# Designing a nanobody against the USP7 MATH domain

The target is the MATH domain of rat ubiquitin carboxyl-terminal hydrolase 7 (USP7). Its site combines methionine and aromatic side chains on strands with neighbouring loops rich in polar and aromatic residues.

Target sequence: EATFQFTVERFSRLSESVLSPPCFVRNLPWKIMVMPRFYPDRPHQKSVGFFLQCNAESDSTSWSCHAQAVLKIINYRDDDKSFSRRISHLFFHKENDWGFSNFMAWSEVTDPEKGFIDDDKVTFEVFV

Starting nanobody: QVQLQESGGGLVQAGGSLRLSCTYSGQSLSDYMIGWFRQAPGKERETVATIEWSTGDTQYADAVKGRFTISRDNAKDTVYLEMNSLKPEDTAVYYCASLNLRRSSLPYENWGQGTQVTVSS

Folding the sequences together gives this model.
Amino acid sequence: EATFQFTVERFSRLSESVLSPPCFVRNLPWKIMVMPRFYPDRPHQKSVGFFLQCNAESDSTSWSCHAQAVLKIINYRDDDKSFSRRISHLFFHKENDWGFSNFMAWSEVTDPEKGFIDDDKVTFEVFV
Amino acid sequence: QVQLQESGGGLVQAGGSLRLSCTYSGQSLSDYMIGWFRQAPGKERETVATIEWSTGDTQYADAVKGRFTISRDNAKDTVYLEMNSLKPEDTAVYYCASLNLRRSSLPYENWGQGTQVTVSS
Repeated sequence: EATFQFTVERFSRLSESVLSPPCFVRNLPWKIMVMPRFYPDRPHQKSVGFFLQCNAESDSTSWSCHAQAVLKIINYRDDDKSFSRRISHLFFHKENDWGFSNFMAWSEVTDPEKGFIDDDKVTFEVFV
Repeated sequence: QVQLQESGGGLVQAGGSLRLSCTYSGQSLSDYMIGWFRQAPGKERETVATIEWSTGDTQYADAVKGRFTISRDNAKDTVYLEMNSLKPEDTAVYYCASLNLRRSSLPYENWGQGTQVTVSS
């Protein structure tokens, strides 16, 4: 078990995927992956993509890890309003990430009245 | 593993109608977006219509708006494309494919074999 966080700065300007530094759990490196997400064929609907990635830089095909995790975007004003989703997934070289393309609406996370963004920073947390 | 199979293609006169079916087997579609695509000879494959399974949210290419309807049947794990007011330019092989919304990569996958639709003038 471990909890780790990753704060994405200049969040409103995010245009590409970003990865956290690794957190080692069960001798495997785990990373938070965050991106702006437009569904294919839905260019006007923007979401926050939030995924947990495991061991993606390894060339090995012989590793696997079944993990349950809680993915959370921190509400800095009121932790009871932090938003979380659960995953359960078998991670291995062909499926080394899992999460949600539509974790939250982009407009909700970037709304300064909602408590998720401060100084254009948003904090993501994984409990794995 | 997700497997998709198209059916319902055929030859139809201009102005006619067809309904295509995309039958899903394997796992639930609740985490997927399903799309209908078409490819005419010598042309690139193009998106016709898509539906997000969990929400029912749909999108259509401009060329088919008002004429085609994508829908789902939750009980049968089937996605339909109802095609009305067909034109010769709708002639193509029609494919369905799925996109797993739980992965960071968004390629359409699990392409079916295709079903031919031919619209005669």

Numbering is sequential along each chain, rather than by an antibody scheme. Every structure and binding outcome here is predicted, not measured. Substitutions are always in the nanobody.

## 1. Positions 106 and 108

Q: What happens with phenylalanine in place of Leu106 and tryptophan in place of Tyr108, both in CDR3?

A: Computed binding goes up. Leu106 rests only on target Arg37, whereas phenylalanine also reaches Tyr39, Pro40 and Ser101. Tryptophan settles against target Pro40, which tyrosine merely grazes. Broader rings plausibly cover this loop better, though neither substitution is tested alone. Both carry forward.

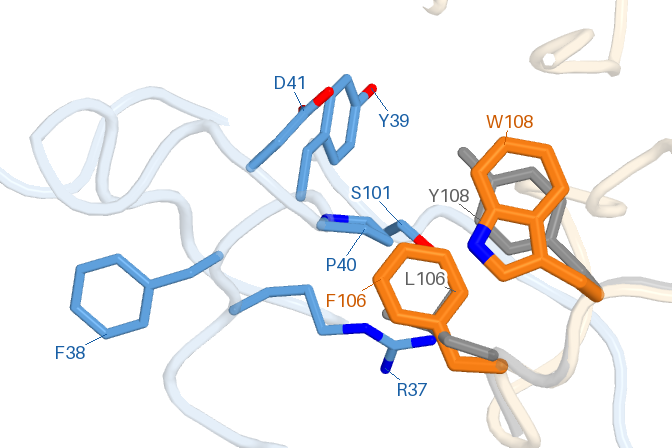
Binder Phe106 and Trp108 near target Arg37, Tyr39 and Pro40, with old side chains gray, new ones orange and target residues blue. In every panel, a dashed line is a polar contact in that particular model; the text follows the consensus of the predictions, so the two can differ.

## 2. Positions 100, 103 and 104

Q: How does CDR3 fare with histidine in place of Asn100, isoleucine in place of Arg103 and leucine in place of Ser104?

A: Computed binding holds about level, so nothing is kept. Histidine improves contact with target Trp98, and isoleucine stays against that ring. However, the salt bridge from Arg103 to target Glu95 disappears, as do the hydrogen bonds from Ser104 to target Asp97. Added nonpolar contact may offset these polar losses.

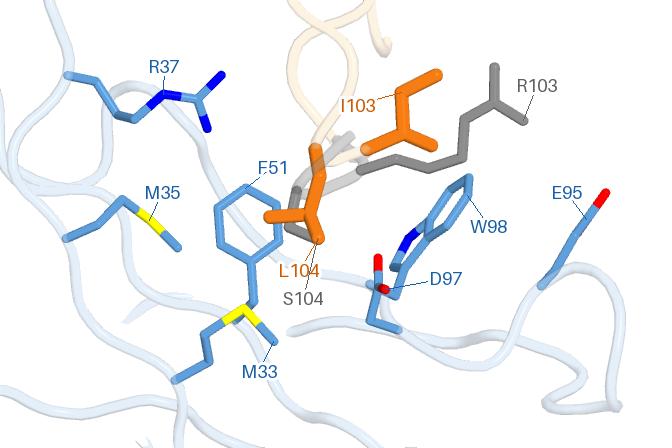
Binder Ile103 and Leu104 near target Glu95, Asp97 and Trp98.

## 3. Position 104

Q: What about leucine in place of Ser104 alone?

A: Computed binding drops sharply. Leucine keeps serine's contacts with target Met33 and Phe51 and adds Met35, but cannot make its side-chain hydrogen bond to Asp97. Candidate 2 tolerates the same leucine, so its effect appears to depend on its neighbours.

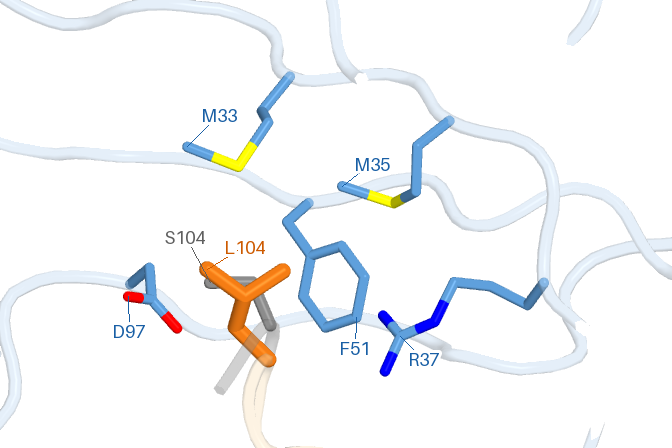
Binder Leu104 near target Met33, Met35, Phe51 and Asp97.

## 4. Positions 52 and 102

Q: What follows from valine in place of Glu52 in CDR2 and histidine in place of Arg102 in CDR3?

A: Computed binding goes down. Valine still touches target Tyr39 but lacks glutamate's hydrogen bond to it. Histidine preserves arginine's contacts with target Trp98, Gly99 and Phe100. The missing bond is a possible cause, but either substitution could be responsible.

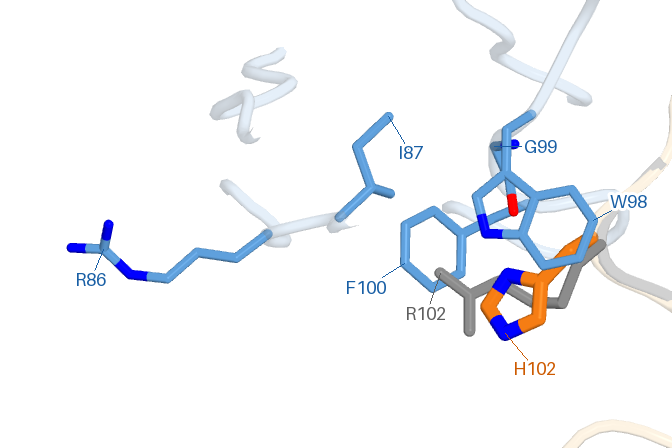
Binder His102 near target Trp98, Gly99 and Phe100.

## 5. Position 103

Q: How does leucine in place of Arg103 compare?

A: It lowers computed binding. Leucine lies against target Glu95 and Trp98, but the salt bridge to Glu95 and a backbone hydrogen bond to target Arg37 vanish. With Ser104 next door, nonpolar contact here seems insufficient compensation.

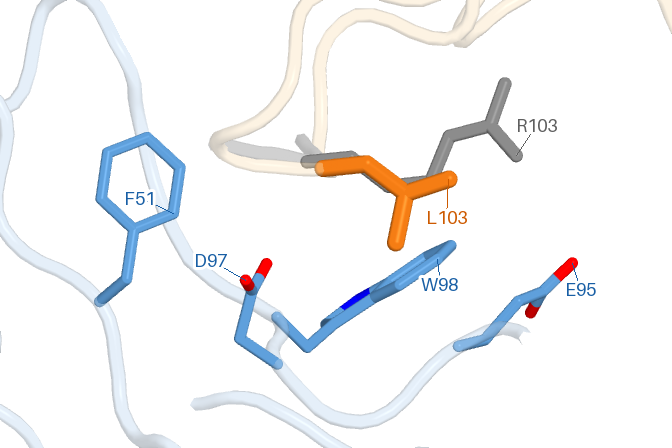
Binder Leu103 near target Glu95 and Trp98.

## 6. Positions 101, 104 and 106

Q: What is the effect of isoleucine in place of Leu101, histidine in place of Ser104 and tryptophan in place of Phe106?

A: Computed binding falls a long way. Isoleucine loses leucine's backbone pairing with target Ser101, and tryptophan retains only target Arg37 from phenylalanine's broad footprint. Histidine keeps serine's hydrogen bonds, which suggests that the trouble lies with the other substitutions.

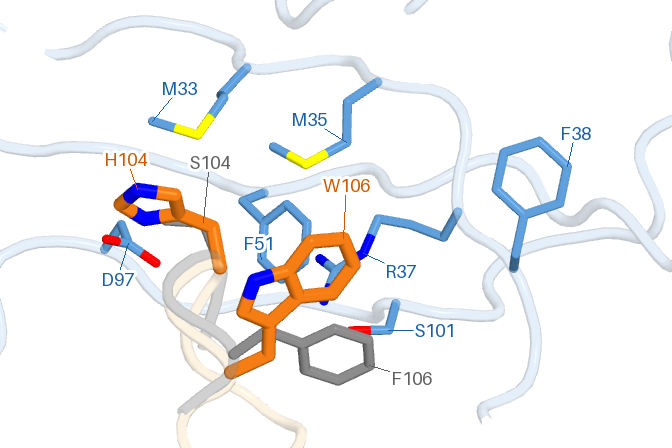
Binder His104 and Trp106 near target Arg37, Asp97 and Ser101.

## 7. Positions 59, 100 and 103

Q: What comes of arginine in place of Gln59 in CDR2, isoleucine in place of Asn100 and tyrosine in place of Arg103?

A: Computed binding goes down steeply. Ile100 gains contact with target Trp98, while Tyr103 trades the salt bridge to target Glu95 for a hydrogen bond. Arg59 touches target Asp41 and Arg42 as glutamine does, but brings positive charge near Arg42. Repulsion and the lost bridge may both contribute.

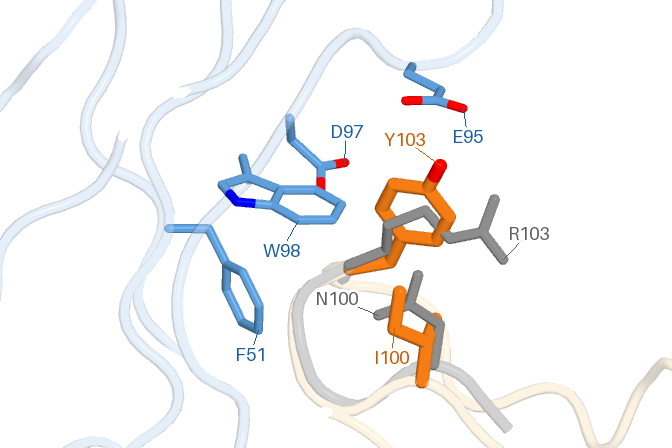
Binder Ile100 and Tyr103 near target Glu95 and Trp98.

## 8. Position 59

Q: Does asparagine in place of Gln59 matter?

A: Computed binding is essentially unchanged, and glutamine stays. The shorter amide gains hydrogen bonds to target Asp41 but gives up contact with target Arg42, apparently an even exchange.

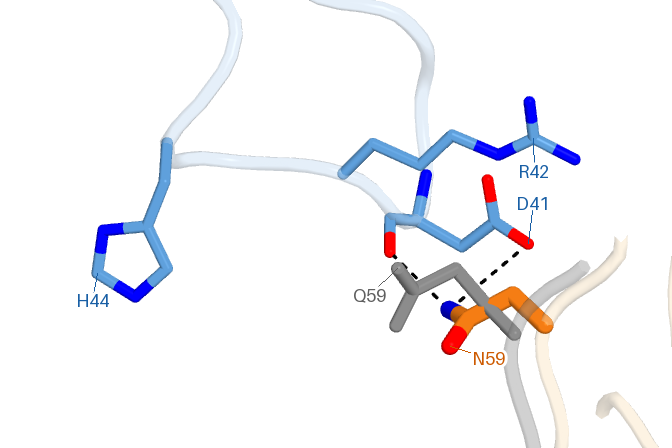
Binder Asn59 near target Asp41 and Arg42.

## 9. Positions 33, 102 and 104

Q: What happens with alanine in place of Met33 in CDR1, methionine in place of Arg102 and proline in place of Ser104?

A: The combination reduces computed binding. Alanine loses the contact that binder Met33 makes with target Tyr39. Met102 keeps the backbone pairing with target Gly99 but lacks arginine's additional hydrogen bond there. Proline touches target Asp97 without serine's hydrogen bonds. Any of these losses could matter.

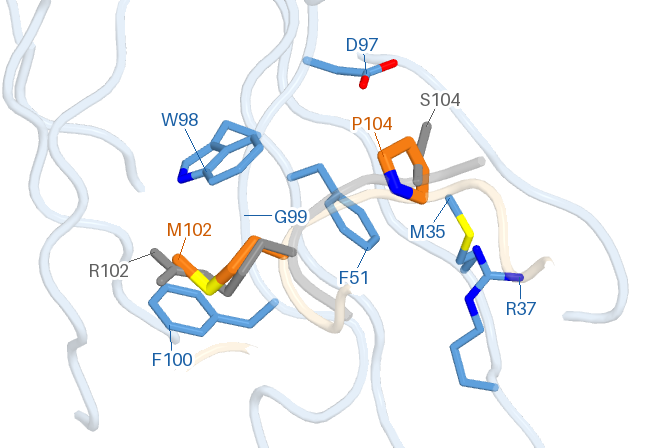
Binder Met102 and Pro104 near target Asp97, Trp98 and Gly99.

## 10. Positions 103 and 106

Q: How do asparagine in place of Arg103 and tyrosine in place of Phe106 fare?

A: Computed binding declines. Asparagine touches target Trp98 but forms no salt bridge to Glu95. Tyrosine gains a hydrogen bond to the backbone of target Phe38 while losing phenylalanine's contacts with Tyr39, Pro40 and Ser101. Its hydroxyl may pull the ring out of position.

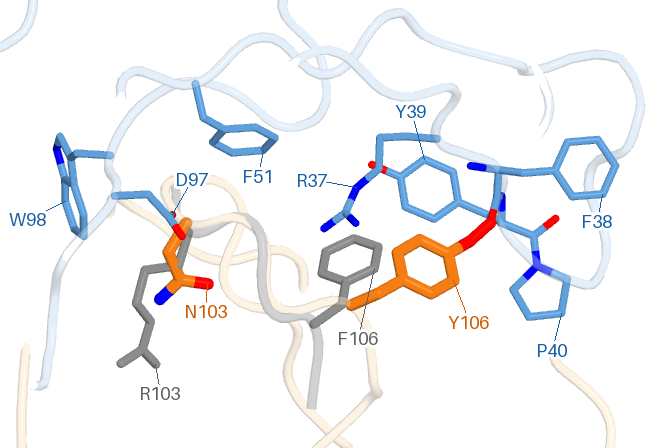
Binder Asn103 and Tyr106 near target Phe38, Tyr39, Pro40 and Trp98.

## 11. Positions 103, 104 and 107

Q: What results from isoleucine in place of Arg103, leucine in place of Ser104 and alanine in place of Pro107?

A: Computed binding rises, and all three carry forward. As in candidate 2, Ile103 lies on target Trp98 and Leu104 against target Met33, Phe51 and Asp97, sacrificing the bonds to Glu95 and Asp97. Alanine only brushes target Pro40, where proline has no stable contact. Contacts explain little here, but removing proline may let CDR3 accommodate the nonpolar pair.

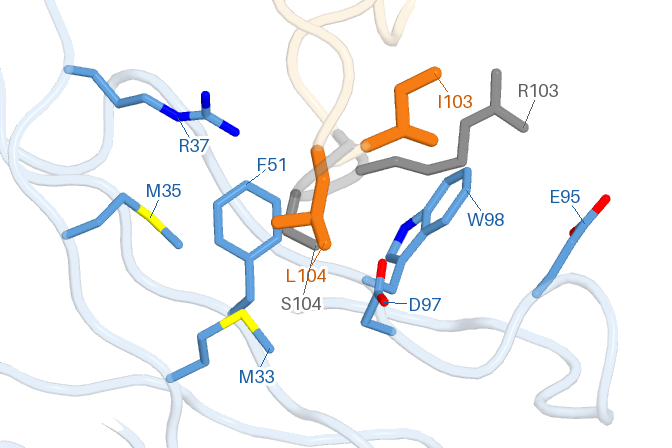
Binder Ile103 and Leu104 near target Met33, Phe51 and Trp98.

## 12. Position 102

Q: What does tryptophan in place of Arg102 do?

A: Computed binding plunges, and no reliable bound arrangement emerges. Arginine lies against target Trp98 and Phe100 while its backbone pairs with Gly99. A bulky, rigid indole may not fit where that flexible chain does.

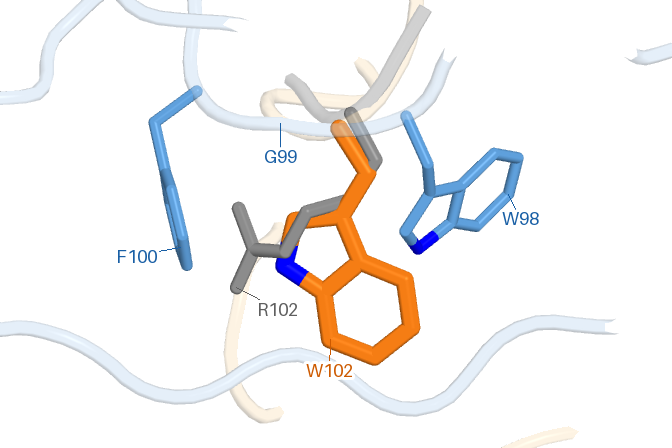
Binder Trp102 near target Trp98, Gly99 and Phe100.

## 13. Position 108

Q: What about histidine in place of Trp108?

A: Computed binding goes down heavily, and the prediction cannot place the nanobody with confidence. In the best design so far, tryptophan covers target Pro40 and Asp41 and hydrogen-bonds to Asp41. The smaller ring probably cannot do both jobs.

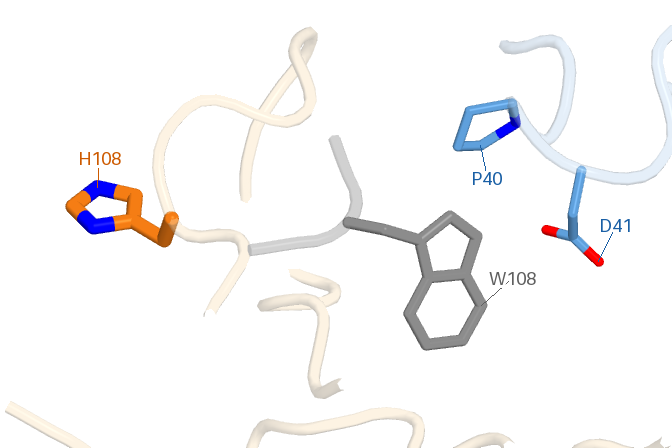
Binder His108 near target Pro40 and Asp41, with the variant laid onto the earlier design's pose.

## 14. Position 100

Q: How does histidine in place of Asn100 fare alone?

A: Computed binding goes up, and histidine is kept. Asparagine makes no lasting target contact, whereas the imidazole rests on target Trp98, a likely source of the gain. This design differs from candidate 2 only by Ala107, which suggests that alanine helps in this setting.

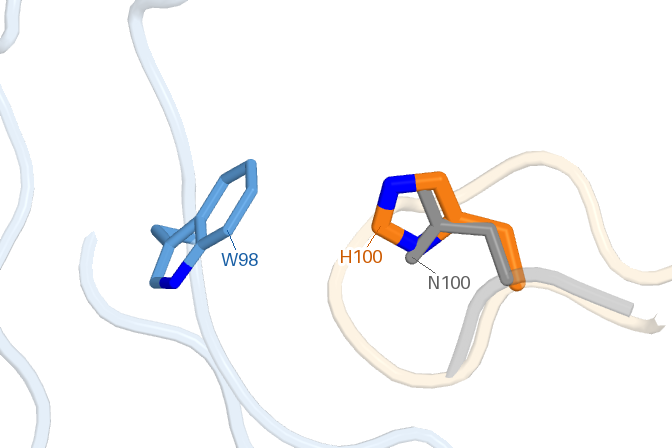
Binder His100 near target Trp98.

## 15. Positions 102, 103 and 104

Q: What follows from lysine in place of Arg102, leucine in place of Ile103 and isoleucine in place of Leu104?

A: Computed binding suffers a large fall. Lys102 and Leu103 largely preserve their predecessors' contacts, while Ile104 gains target Met35 and loses Asp97. These modest shifts do not explain so large a drop, though side-chain shape may matter.

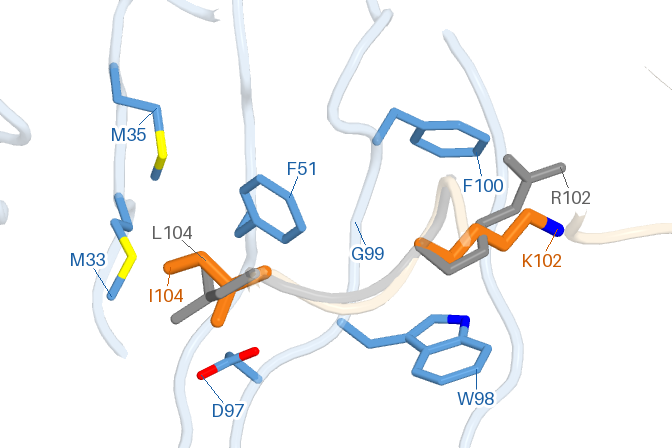
Binder Lys102 and Ile104 near target Met35, Asp97, Trp98 and Phe100.

## What this target wants

Candidate 14 is the best overall, with computed binding far above the starting nanobody's. It carries His100, Ile103, Leu104, Phe106, Ala107 and Trp108.

Final sequence: QVQLQESGGGLVQAGGSLRLSCTYSGQSLSDYMIGWFRQAPGKERETVATIEWSTGDTQYADAVKGRFTISRDNAKDTVYLEMNSLKPEDTAVYYCASLHLRILSFAWENWGQGTQVTVSS

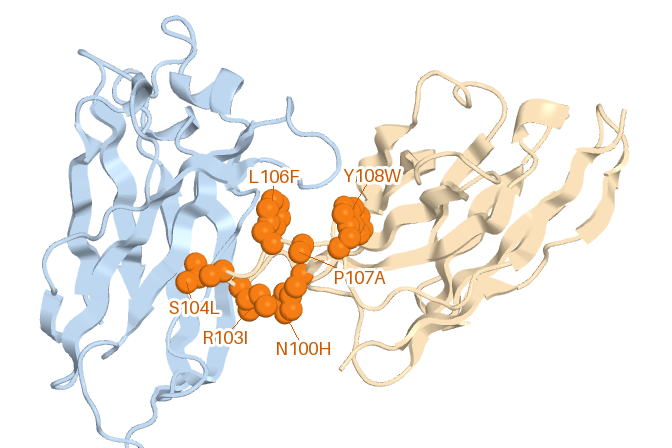
The whole final complex, with the target pale blue, the binder pale orange and side chains that differ from the start as orange spheres.

The predictions favor an interface carried by CDR3. Binder His100, Arg102 and Ile103 gather around target Trp98, while the backbones of Leu101 and Arg102 pair with target Ser101 and Gly99. Phenylalanine at 106 and tryptophan at 108 supply aromatic cover for the target stretch from Arg37 to Asp41. Outside CDR3, binder Met33 rests on target Tyr39, and polar Thr50, Glu52 and Gln59 provide hydrogen bonds.

Leucine at 104 is favored against target Met33 and Phe51 when accompanied by Ile103 and Ala107. The predictions argue against introducing leucine alone at 103 or 104 in the original Arg103–Ser104 pair, against tryptophan at 102 and against histidine at 108. Replacing Leu101 or Phe106 also looks risky, though that evidence comes only from combined substitutions.